Researcher: The starting design is a nanobody against a peptidase A1 domain-containing protein, with residues numbered sequentially along each chain rather than by an antibody scheme.

Target: MVVACPGGCQAIMDTGTSLLIGPPDPILNILKSINAQTTSTGEYIVSCDDVQSLPDIVFTINGVAYPVPASAYIRRGQTDICYSNLYIDTSGSFRPWVLGDVFLRLYFTVFDRANNRI

Starting binder: QVQLQESGGGLVQAGGSLRLSCAASERNLSNYALGWFRQAPGREREFLAQINWDSGRTYYAESVKDRTTISRDNAKNTVYLEMNNLNADDTGIYFCAAIPVLNEYDRPPPLYWGQGTQVTVSS

Predicted structure:
């Protein structure tokens, strides 16, 4: 288990992106914990062999924990290189996390708030 | 958010030396290297040197490594670039940059840039 935002997340849900976008330091800390490497163009990659052993990333929003498994935050590339769906927001220090389709498709049916508590 | 402020630019005589400073606003730089790039008129930015903040490990561009030293002062959150034996080709804008580092061997593009400081080498 990896905690994305110690003390809780300020986050928005955005159907306009597929990605999980966050502040640089929390994103980098997560990427270190999963042994990600950086390409020369700024992509974050892991060995696809490692994906089954990677931890959940937990977002806590309004006191509720939302674990995101590696099958959601890692996507498969052309060969045995797997890419992270985590992205660094460089636009400003006051932006909340942006939780895109990677997050929403796990929890979209629970967005009705009928059973989204635990 | 890392804010970077360069200083120490100006006019320098050919054969002389420069010493640039870059102060970083962020207190925790453990995820970063700080580095120096330069841009001559009409050219793309050129990597010069970087220092990984936690380890102190340094990397230099081959074209300048024999006359260039990068160093840091952890207490001041400041990185320094010294370059000796300057010539007219060293004229340009020198930029400080914060480079994300996941391990000692990563060389990704910078995330944050300073505003740059002009260095002009006169003959």
């Amino acid at each position: 288990m990896v905690v994305a935002c110690p003390g809780g997340c300020q986050a928005i849900m955005d159907t306009g992106t597929s990605l999980l976008i966050g502040p640089p330091d929390p994103i980098l800390n997560i990427l270190k914990s999963i042994n990600a490497q950086t390409t020369s163009t700024g992509e974050y990659i892991v060995s696809c062999d490692d994906v089954q052993s990677l931890p959940d990333i937990v977002f806590t929003i309004n006191g509720v924990a939302y674990p995101v498994p590696a099958s959601a935050y890692i996507r498969r590339g052309q060969t045995d290189i797997c890419y992270s769906n985590l992205y660094i927001d460089t636009s400003g220090s006051f932006r909340p996390w942006v939780l895109g389709d990677v997050f929403l498709r796990l929890y979209f049916t629970v967005f009705d708030r009928a059973n989204n508590r635990i | 958010q890392v804010q970077l402020q360069e200083s120490g630019g100006g006019l320098v005589q050919a054969g002389g030396s420069l010493r640039l400073s870059c102060a970083a606003s962020e207190r925790n730089l453990s995820n970063y290297a700080l580095g120096w790039f330069r841009q001559a008129p009409g050219r793309e930015r050129e990597f010069l040197a970087q220092i990984n903040w936690d380890s102190g490990r340094t990397y230099y561009a081959e074209s300048v490594k024999d006359r260039t030293t990068i160093s840091r002062d952890n207490a001041k959150n400041t990185v320094y670039l010294e370059m000796n034996n300057l010539n007219a080709d060293d004229t340009g804008i020198y930029f400080c940059a914060a480079i994300p580092v996941l391990n000692e061997y990563d060389r990704p593009p910078p995330l944050y840039w300073g505003q740059g400081t002009q260095v002009t080498v006169s003959s």

How does it sit?

Modeller: All structures and binding effects here are computed, not measured. In the binder's CDR1, Asn31 and Tyr32 hydrogen-bond to a target helix, and Glu26 lies near that helix's like-charged Asp25. In CDR3, Leu102 nestles between the helix and neighbouring strands, while Asp106 hydrogen-bonds to target Thr38.

Researcher: Binder Leu102 touches target Leu28, Leu31, Ala36, Gln37 and Tyr44. What does L102S do to binding?

Modeller: It weakens predicted binding, so the parent stays. Serine still touches target Leu31 and hydrogen-bonds to the Ala36 backbone, but that probably only partly repays the lost hydrophobic packing.

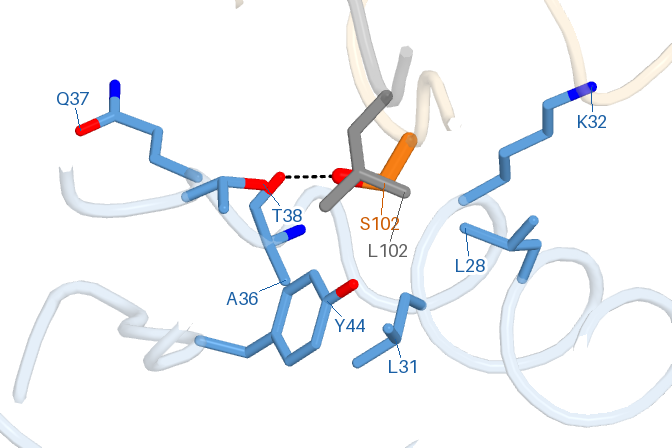
L102S near target Leu28, Leu31 and Ala36, with the old side chain gray, the new one orange and target residues blue. Throughout, dashed lines are the polar contacts of just the one model drawn; the text counts only contacts that most of the models share.

Researcher: Is binding lower or higher after L102E, at the same leucine?

Modeller: Much lower, by prediction, and no reliable pose emerges. A likely reason is the cost of stripping water from a carboxylate to place it among nonpolar side chains.

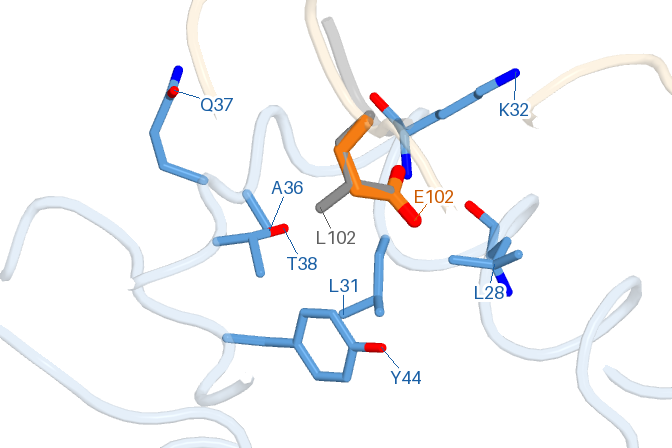
L102E laid onto the parent's pose, beside target Leu28, Leu31 and Tyr44.

Researcher: Binder Asn31 hydrogen-bonds to target Asp25, Asn29 and Lys32 and rests against Leu28. How would you characterise the impact of N31R on the bound state?

Modeller: The modelled bound state is destabilised. Arginine lies along the target helix but keeps only the hydrogen bond to Asn29. Asparagine's short amide both donates and accepts hydrogen bonds, which seems to suit these mixed partners better.

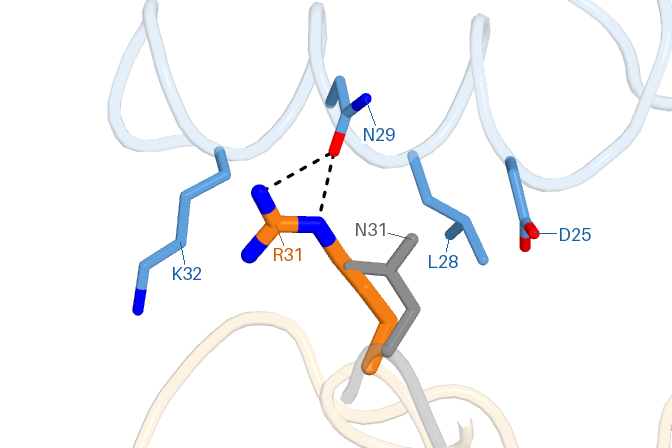
N31R with target Asp25, Leu28, Asn29 and Lys32.

Researcher: In CDR3, Leu111 only grazes target Pro24, Ile88 and Thr90. Is the L111H mutant predicted to strengthen or weaken binding?

Modeller: It is predicted to strengthen it, and becomes the parent. Histidine settles against target Ile88 and Thr90. Binder Leu102 also reaches target Lys32, and binder Glu26 no longer sits close to target Asp25. Both closer packing by the flat ring and reduced repulsion may contribute.

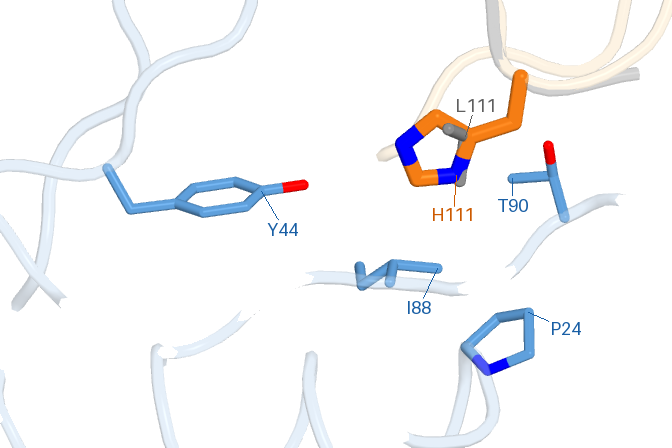
L111H among target Pro24, Tyr44, Ile88 and Thr90.

Researcher: In this parent, the adjacent Tyr112 leans on target Thr90. Does Y112L weaken the interaction?

Modeller: Yes, the predicted interaction is far weaker. Leucine merely brushes target Gly92, and binder Pro109 and His111 lose their respective contacts with target Ser40 and Ile88. The aromatic ring may help position this whole stretch of CDR3.

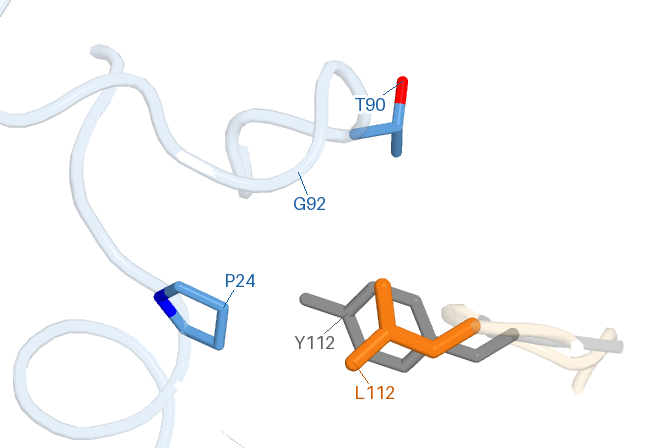
Y112L near target Pro24, Thr90 and Gly92.

Researcher: Binder Tyr32 rests on target Leu28. Explain whether Y32R gains or loses affinity compared with the parent.

Modeller: It loses predicted affinity despite a new salt bridge to target Asp25. Binder Asn31 loses its hydrogen bonds to target Asp25 and Asn29, and binder Glu26 again approaches that aspartate. Disturbing the neighbours apparently costs more than the charge pair provides.

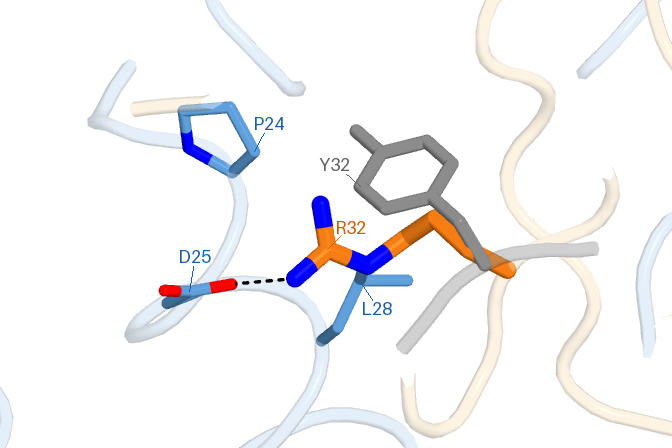
Y32R beside target Pro24, Asp25 and Leu28.

Researcher: Binder Leu102 now contacts target Leu31, Lys32, Ala36 and Tyr44. What does L102A do to binding?

Modeller: It greatly weakens computed binding, leaving the pose uncertain. Alanine is nonpolar, but probably too short to fill the site, and it has no hydroxyl to compensate as serine might.

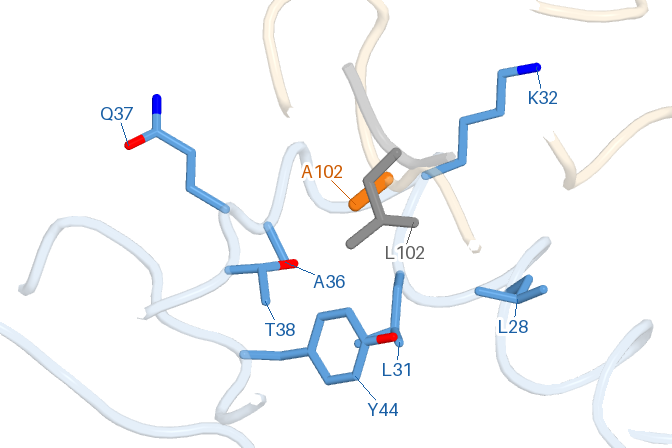
L102A among target Leu31, Lys32, Ala36 and Tyr44.

Researcher: Pro108 in CDR3 sits against target Thr38. Is binding lower or higher after P108N?

Modeller: Higher in the prediction, so the parent now carries L111H+P108N. Asparagine hydrogen-bonds to target Tyr44, and the binder repositions. Its Tyr32 trades contact with target Leu28 for a hydrogen bond to Asp25, and its Ser30 backbone bonds to target Lys32. The benefit could come from the new amide, from releasing proline's backbone constraint, or from both.

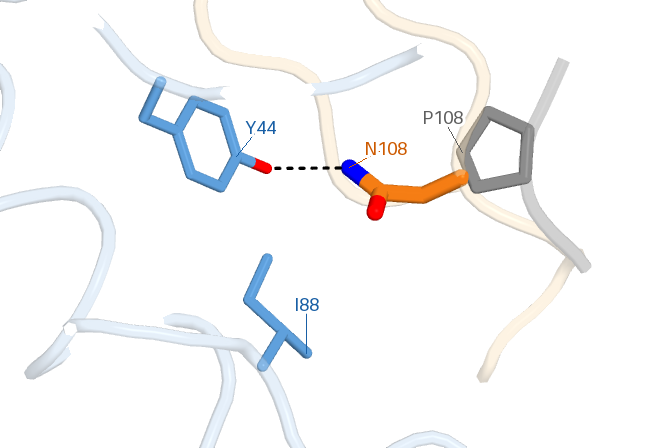
P108N near target Tyr44 and Ile88, with the old binder laid onto the new pose.

Researcher: Binder Leu102 is now surrounded by target Leu28, Leu31, Lys32, Ala36, Gln37 and Tyr44. How does L102F affect the bound state?

Modeller: The modelled bound state is strongly destabilised. Phenylalanine touches the same residues, but binder Asp106 loses its packing against target Thr38 and Tyr44. The larger, rigid ring may fit poorly enough to displace nearby parts of the loop.

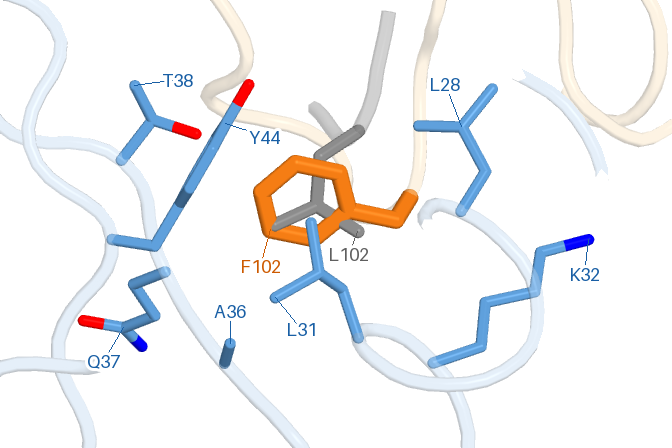
L102F with target Leu28, Leu31, Thr38 and Tyr44.

Researcher: Asn103 in CDR3 hydrogen-bonds to target Thr38. Is N103S predicted to strengthen or weaken binding?

Modeller: It is predicted to weaken it. Serine preserves that bond, but binder Asp106 loses its hydrogen bond and packing with target Tyr44. This suggests that asparagine also supports the surrounding loop's geometry.

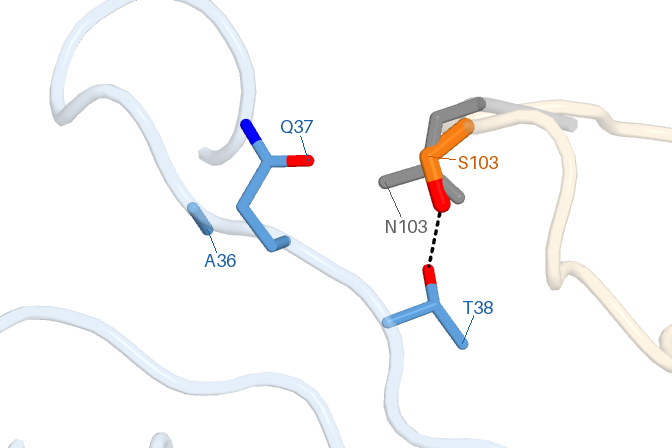
N103S beside target Ala36, Gln37 and Thr38.

Researcher: Binder Asn31 still bonds to target Asp25, Asn29 and Lys32. Does N31R weaken the interaction in the current parent?

Modeller: Yes, and here the predicted loss is large. There is no dependable pose to inspect, but arginine presumably again cannot reproduce the amide's bonds. The same replacement can carry different penalties in different parents.

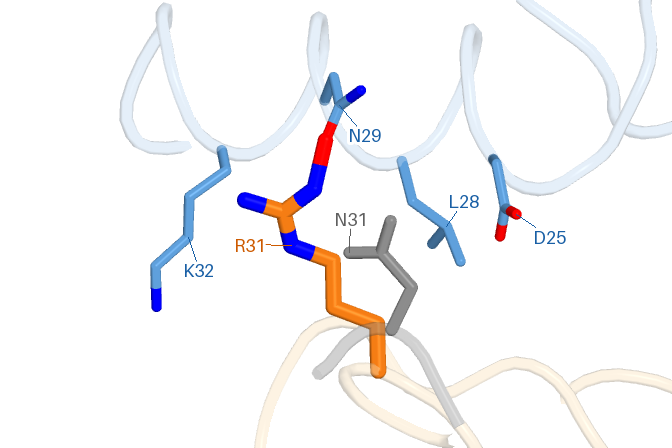
N31R shown with target Asp25, Leu28, Asn29 and Lys32.

Researcher: Tyr105 in CDR3 only skims target Thr38 and Thr39. Does the Y105L mutant gain or lose affinity against the parent?

Modeller: It is expected to lose affinity. Leucine also makes only glancing contact with target Thr38, so the contacts do not explain the loss.

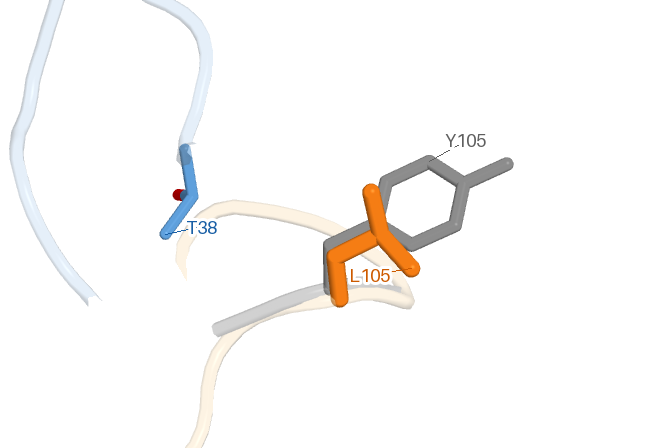
Y105L near target Thr38.

Researcher: Return to binder Leu102, lodged between target Leu28, Leu31, Tyr44 and their neighbours. What does L102Y do to binding?

Modeller: It sharply weakens predicted binding, and the binder cannot be placed with confidence. As with phenylalanine, the ring is probably the wrong shape, and burying a hydroxyl could add a further cost.

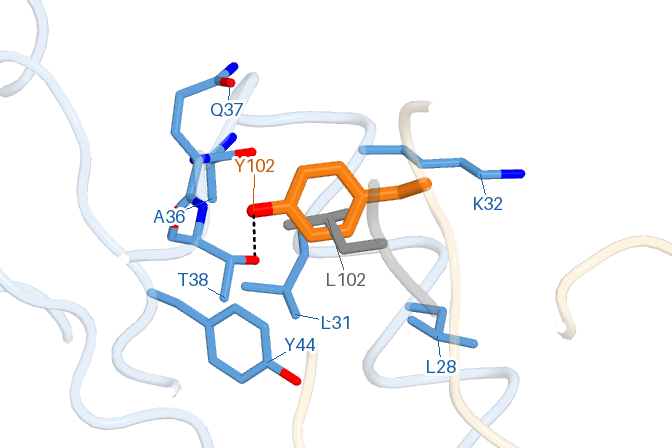
L102Y among target Leu28, Leu31, Ala36 and Tyr44.

Researcher: N103R replaces the binder asparagine that bonds to target Thr38. Is binding lower or higher?

Modeller: Predicted binding is much lower. Arginine instead hydrogen-bonds to target Asn35, including its backbone, and lies against Gln37. The pose changes, and binder Tyr32 leaves target Pro24 and Asp25 for Leu28. The long side chain seems to find new partners at the expense of the arrangement asparagine supports.

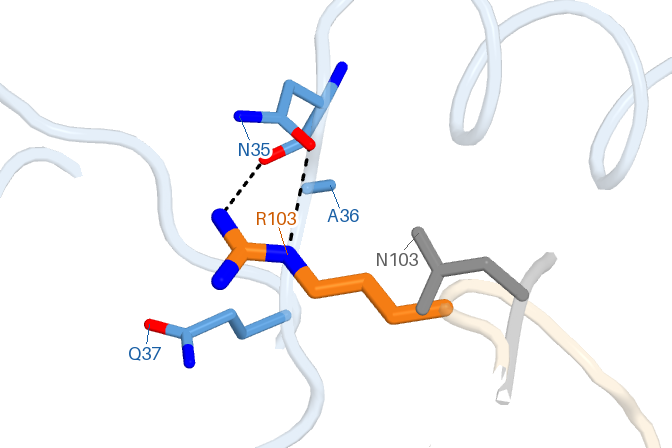
N103R near target Asn35, Ala36 and Gln37, with the old binder laid onto the new pose.

Researcher: N31V replaces the binder amide facing target Asp25, Asn29 and Lys32. How would you characterise its impact on the bound state?

Modeller: The computed bound state is greatly destabilised, with no trustworthy pose. Valine's side chain cannot hydrogen-bond, so it would likely leave those polar partners unsatisfied.

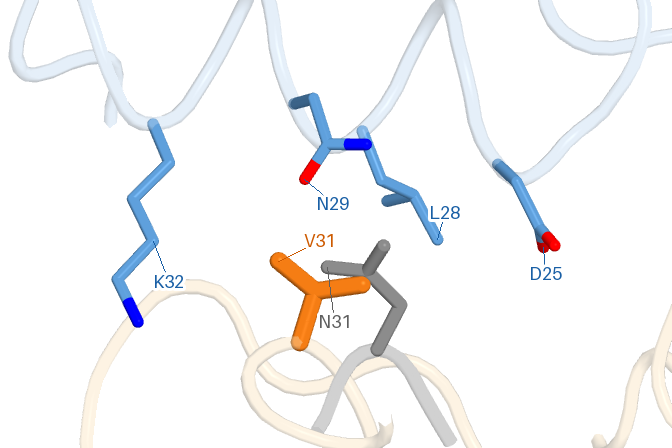
N31V beside target Asp25, Leu28, Asn29 and Lys32.

Researcher: Is N31S, facing those same partners, predicted to strengthen or weaken binding?

Modeller: It is predicted to weaken it severely, and the binder's placement is unresolved. Serine is polar, but its shorter side chain probably cannot span the partners that asparagine connects.

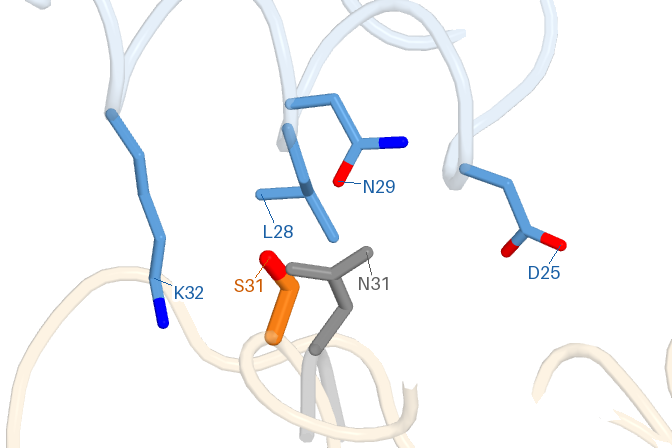
N31S with target Asp25, Leu28, Asn29 and Lys32.

Researcher: Which design is best overall?

Modeller: The L111H+P108N mutant. Its predicted binding is far better than the starting design's, with moderate confidence in the modelled interface.

Final binder: QVQLQESGGGLVQAGGSLRLSCAASERNLSNYALGWFRQAPGREREFLAQINWDSGRTYYAESVKDRTTISRDNAKNTVYLEMNNLNADDTGIYFCAAIPVLNEYDRNPPHYWGQGTQVTVSS

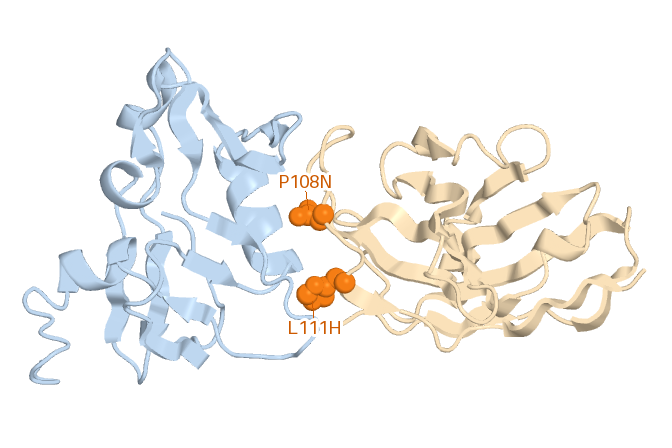
The whole final complex, with the target pale blue, the binder pale orange and the L111H+P108N side chains as orange spheres.

Researcher: What does this target want from a binder?

Modeller: The predictions favour a closely fitted hydrophobic anchor beside a polar one. Binder Leu102 fills the site around target Leu28, Leu31 and Tyr44, where the smaller, charged and aromatic replacements all fare worse. Binder Asn31 offers a compact amide to target Asp25, Asn29 and Lys32, which arginine, valine and serine fail to match.

Around these anchors, the predictions favour binder Asn103 bonding to target Thr38, and binder Asn108 bonding to target Tyr44. They also favour binder His111, which in the final pose touches target Pro24 and hydrogen-bonds to the Asp89 backbone. Tyrosine is preferred to the replacements tried at binder positions 32, 105 and especially 112.

They disfavour arginine at binder positions 31, 32 and 103. More broadly, a new salt bridge or a preserved contact does not ensure better predicted binding when neighbouring residues lose their hold on the target.